Target, acyl carrier protein from Chloroflexota: MSVSPSVEETVKKIVMRIVRKKEDEYSPNATFEDMKADSLDIVQILVAVEDTYDIEIPDEDLEDVTDMESFVTVIERIIAEKE

Starting nanobody: QVQLVESGGGLVQAGGSLRLSCAVSGRVPGYYETGWFRQAPGKEREFVATIISAVGFTLYADSVKGRFTISRDTAKNMVFLQMNSLKIEDTALYYCAVIVYRRLPGGSVSGSPAYWGQGTQVTVSS

The site was largely helical. Its hydrophobic surface included target F32, L40, I42, V43, L46, V47 and L62, bordered by S39 and acidic residues such as D38, E50, D51 and D59. Numbering runs sequentially along each chain, without an antibody scheme. All structures and binding effects were computed predictions, with nothing measured experimentally.

In the starting binder, Y31 of CDR1 lay against target V43, L46 and V47 and hydrogen-bonded to E50. CDR2 contributed I52, V55 and F57, and CDR3 contributed Y101, R103 and V109. Each design was compared with its parent, the best design up to that point.

Changing E to Q at position 33 and V to Y at position 55 was predicted to loosen binding. In the parent, binder E33 hydrogen-bonded to target S39, and V55 touched target L62. The mutant could not be placed reliably, so contacts did not explain the loss, and it was discarded.

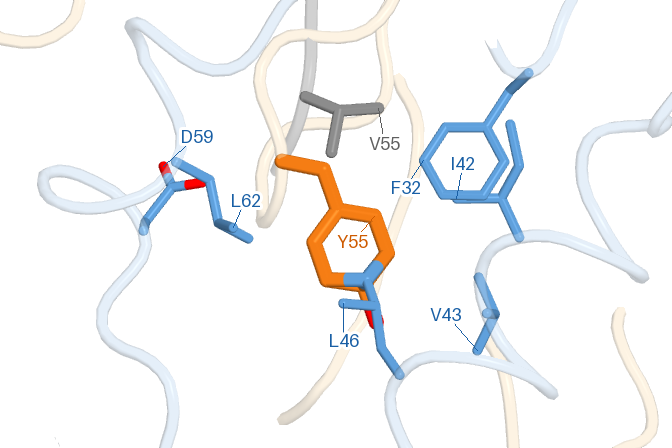
V to Y at position 55 near target F32, I42 and L62, with the old side chain gray, the new one orange and target residues blue. Each close-up shows one of several predicted models, with close polar atoms joined by dashes; the text goes by what most predictions agree on, which may be fewer bonds.

With E to F at position 33 and V to L at position 55, predicted binding diminished, and the parent was kept. Leucine preserved the hydrophobic character facing target L62, whereas phenylalanine could not supply the hydrogen bond to target S39. That loss may have mattered, but the binding geometry was uncertain.

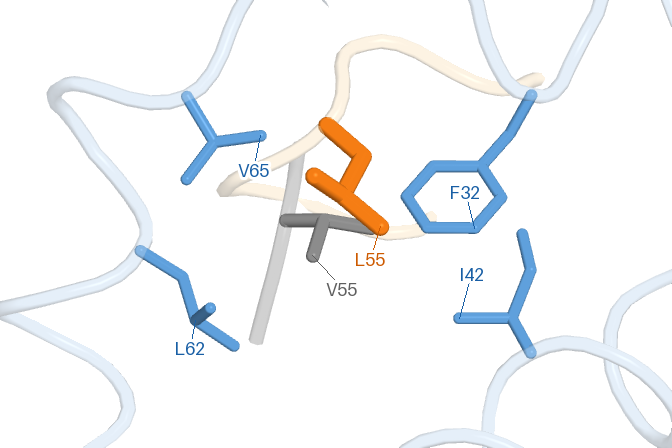
V to L at position 55, with target F32, I42, L62 and V65.

Introducing Y to R at position 31 and E to D at position 33 greatly decreased computed affinity, and both were dropped. No dependable complex emerged. Arginine may have been a poor substitute for a ring lying on target V43, L46 and V47, and aspartate may have been too short to reach target S39.

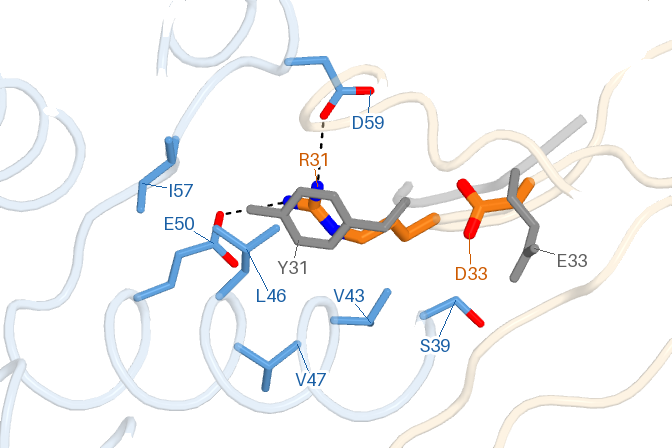
Y to R at position 31 and E to D at position 33, with target S39, V43, L46 and E50.

For V to N at position 109 and S to R at position 110, predicted affinity fell far below that of the parent, which was retained. Binder V109 had rested against target L40, Q44 and V47, while S110 only grazed L40. The mutant's placement was unclear, but polar and charged groups plausibly suited this mostly nonpolar patch badly.

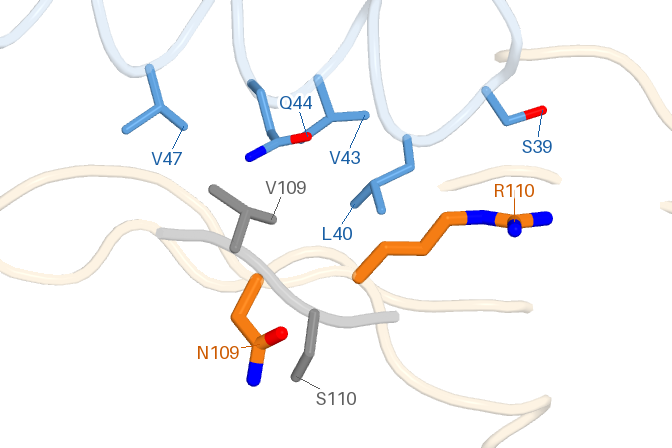
V to N at position 109 and S to R at position 110, overlaid on the parent's pose near target L40, Q44 and V47.

The next design combined E to L at position 33 with S to G at position 110. Its expected affinity was sharply lowered, and it was set aside without a reliable structure. Leucine could not replace the hydrogen bond to target S39, and glycine, at a position scarcely touching target L40, may have made CDR3 more flexible.

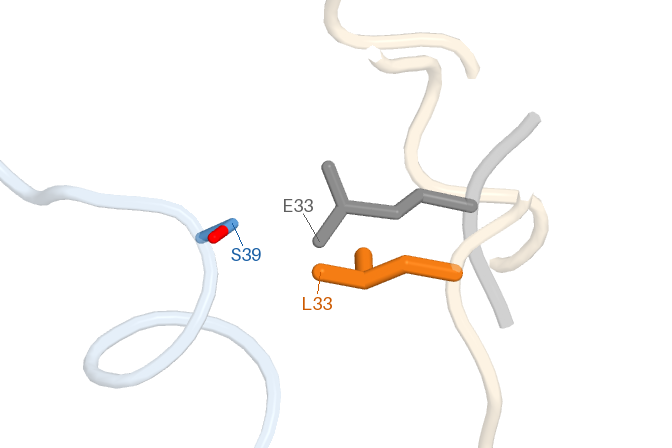
E to L at position 33 beside target S39.

Changing V to F at position 55 and L to R at position 59 was predicted to tighten binding. Where valine had reached only target L62, phenylalanine settled among target F32, I42, L46, L62, V65 and F71, probably burying more nonpolar surface. Binder R59 hydrogen-bonded to target S39, which leucine had merely brushed. Either mutation could have contributed, and this design became the parent.

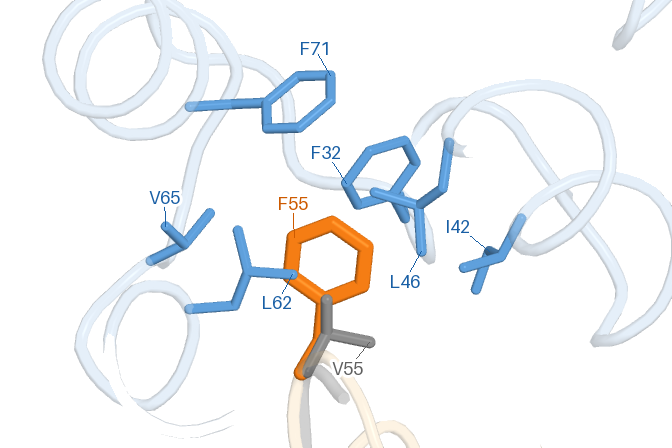
V to F at position 55, with target F32, I42, L46, L62, V65 and F71.

With S to D at position 53 and R to P at position 103, modelled binding diminished. Binder R103 had lain against target V47 and formed salt bridges with E50 and D51, whereas proline made no lasting contact. Binder D53 also brought a negative charge close to target D59. Both mutations appeared to worsen the charge match, and neither was kept.

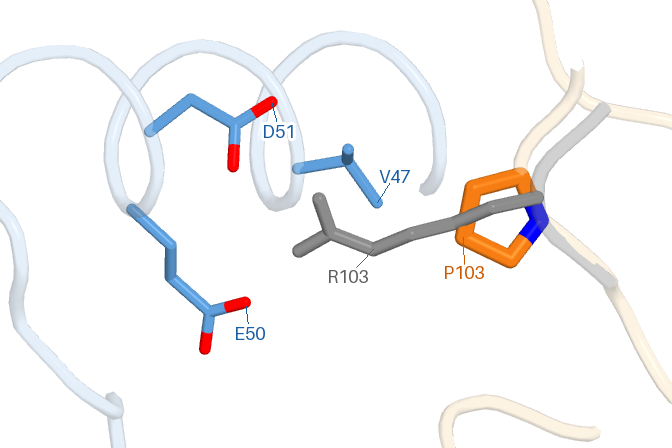
R to P at position 103, with target V47, E50 and D51.

Introducing Y to N at position 32 and E to R at position 33 greatly decreased predicted affinity, so the parent stood. Binder Y32 had hardly reached target D59, while binder E33 had hydrogen-bonded to target S39. A longer, oppositely charged side chain may have disrupted that bond, although no trustworthy complex was available to show it.

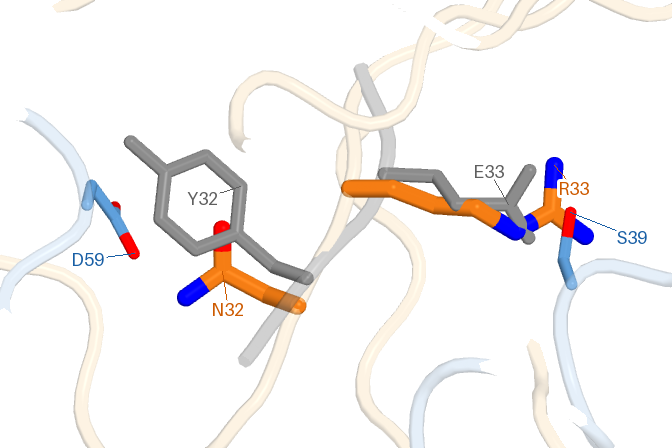
Y to N at position 32 and E to R at position 33, overlaid on the parent's pose near target S39 and D59.

For Y to M at position 31 and Y to V at position 101, computed affinity was much diminished, and the design was rejected. Both tyrosines had touched target V43, with Y31 also bonding to target E50 and Y101 covering target S39 and L40. The new geometry was unresolved, but losing both rings probably left this helix poorly covered.

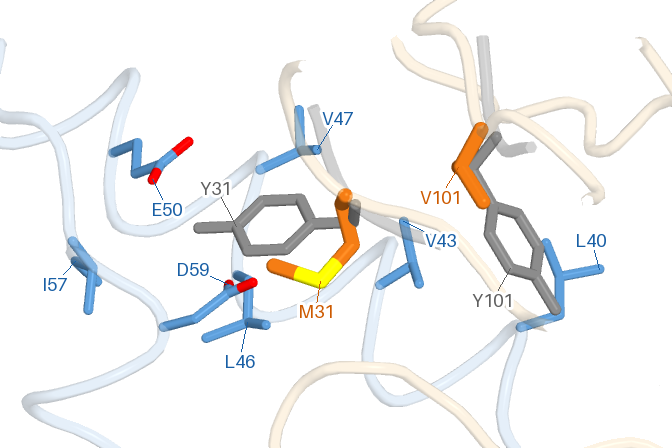
Y to M at position 31 and Y to V at position 101, with target L40, V43, V47 and E50.

Another design paired S to K at position 53 with F to L at position 55. Its predicted affinity was about level with the parent's. Lysine turned a marginal contact with target D59 into a salt bridge, while leucine kept target F32, L62 and V65 but lost I42, L46 and F71. The effects may have cancelled, and the parent was retained.

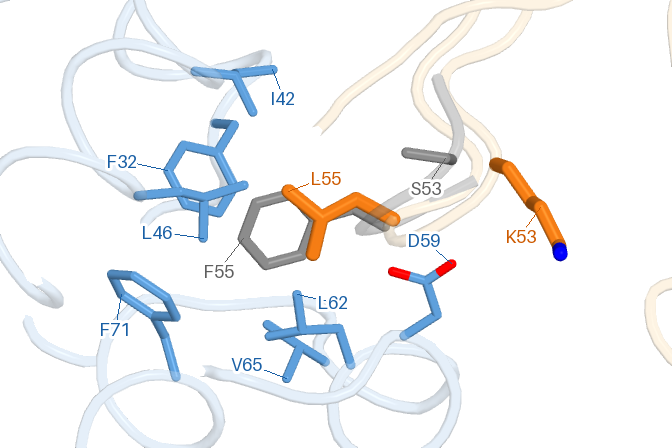
S to K at position 53 and F to L at position 55, with target F32, D59, L62 and V65.

Changing I to L at position 52 and A to M at position 54 was expected to give a tighter binder. Alanine had barely reached target L46 and L62, whereas the longer methionine packed against both. Binder L52 kept target I42 but lost S39, and binder F57 shifted from target E33 toward D38 and S39. Fuller hydrophobic packing was a plausible cause, and both mutations were carried forward.

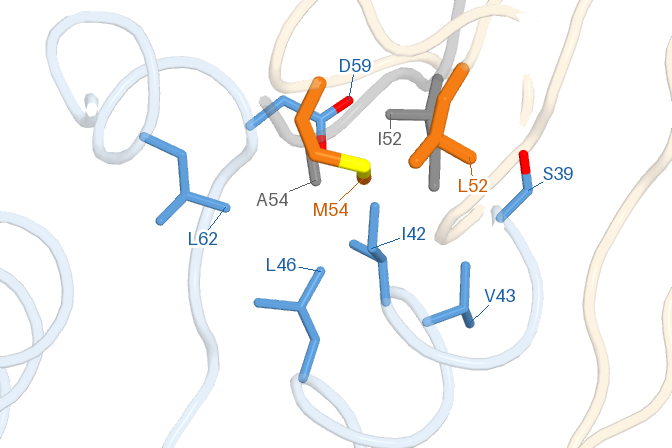
I to L at position 52 and A to M at position 54, with target I42, L46 and L62.

With F to I at position 57 and S to Y at position 108, predicted binding was enhanced. Binder I57 kept target D38 and I42 and exchanged target S39 for target E33. Binder Y108 made no consistent contact where serine had skimmed target Q44, and binder R59 lost its hydrogen bond to target S39. The contacts did not clearly explain the gain. This design became the parent.

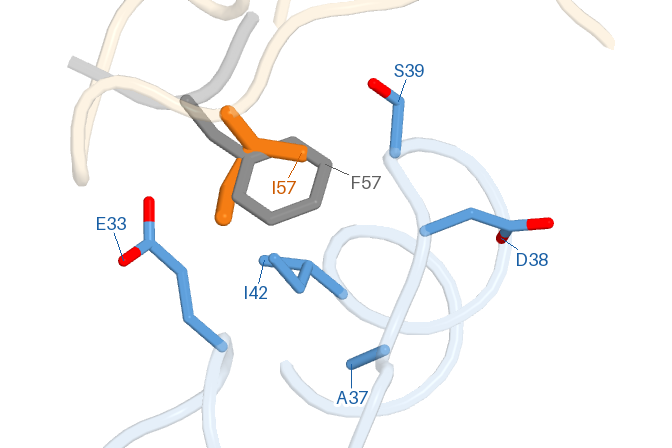
F to I at position 57, with target E33, D38, S39 and I42.

Introducing I to F at position 57 and R to L at position 59, both reversions, decreased modelled affinity, and neither was kept. Phenylalanine added a contact with target F32, while L59 touched target D38 instead of S39. Removing a positive charge near an acidic surface may have contributed, as may a poorer fit of the ring.

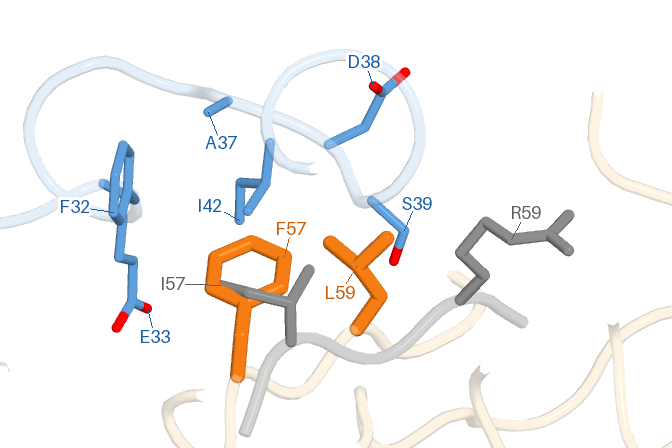
I to F at position 57 and R to L at position 59, with target F32, D38, S39 and I42.

For F to Y at position 55 and V to Y at position 109, predicted affinity dropped steeply, leaving the parent in place. No convincing binding mode was found. Tyrosine may have forced a hydroxyl among target F32, I42, L62 and V65, or been too bulky where V109 met target V43, Q44 and V47.

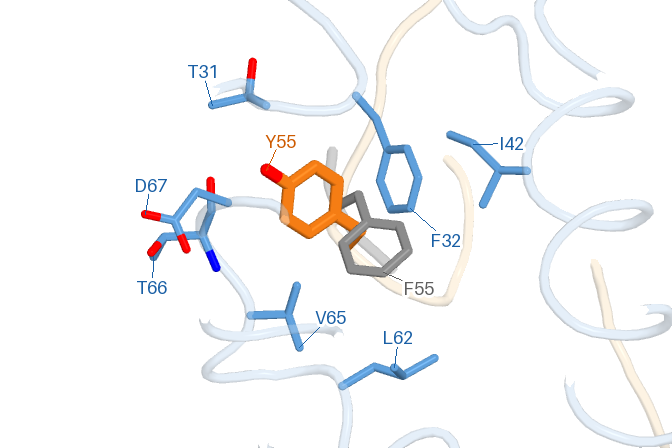
F to Y at position 55, with target F32, I42, L62 and V65.

A further design carried I to Y at position 57 and R to H at position 103. Its computed affinity was greatly lowered, and it was discarded. Binder Y57 gained a hydrogen bond to the backbone of target A37, but H103, shorter than arginine and mostly neutral, kept only the contact with target V47. Losing the salt bridges to target E50 and D51 probably contributed.

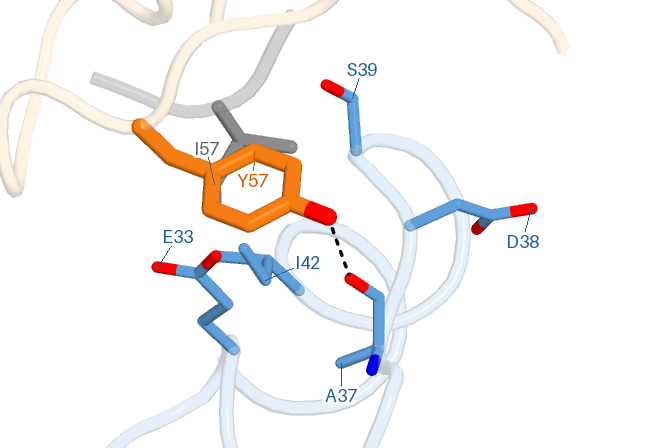
I to Y at position 57, with target A37, D38, S39 and I42.

Changing F to I at position 55 and I to F at position 57 was predicted to give a looser binder, and the parent was kept. Binder I55 retained target F32 and L62 but lost I42 and V65, while F57 added target F32. Binder Y31 also lost a hydrogen bond to the backbone of target I57. A ring at position 57 apparently did not compensate for one at position 55.

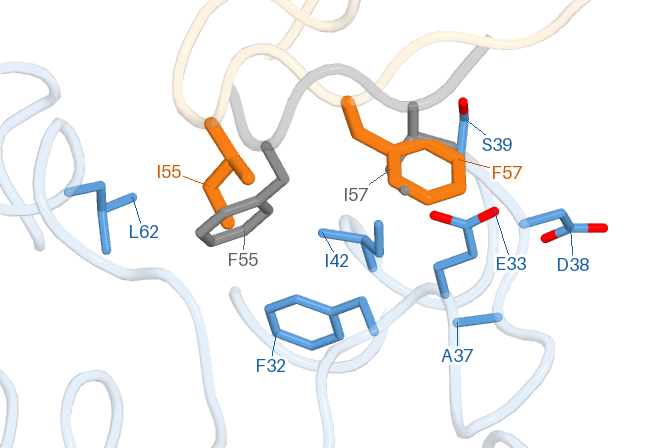
F to I at position 55 and I to F at position 57, with target F32, D38, I42 and L62.

The best design overall carried the new residues L52, M54, F55, I57, R59 and Y108: QVQLVESGGGLVQAGGSLRLSCAVSGRVPGYYETGWFRQAPGKEREFVATILSMFGITRYADSVKGRFTISRDTAKNMVFLQMNSLKIEDTALYYCAVIVYRRLPGGYVSGSPAYWGQGTQVTVSS

It was predicted to bind far better than the starting nanobody, with moderate confidence in the modelled interface.

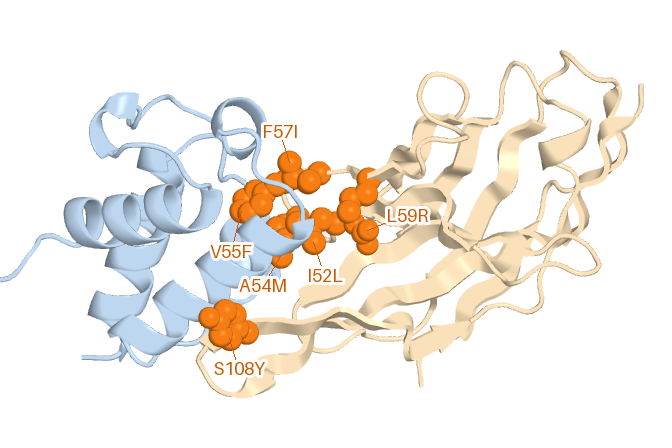
The final complex, with the target pale blue, the binder pale orange and side chains that differ from the start as orange spheres.

Because mutations came in pairs, individual preferences remained inferences. The predictions favored filling the hydrophobic surface around target F32, I42, L46 and L62 from CDR2, with phenylalanine at position 55, methionine at 54 and aliphatic side chains at 52 and 57. They also favored keeping the rings of binder Y31 and Y101 and the compact V109 over target V43.

At the rim, the favored design placed binder R103 against target E50 and D51, binder R27 against target E60, and binder E33 and R59 beside target S39. The predictions disfavored every design that replaced binder Y31, E33, Y101, R103 or V109, as well as those that put an acid beside target D59, added a hydroxyl at position 55 or returned an aromatic ring to position 57.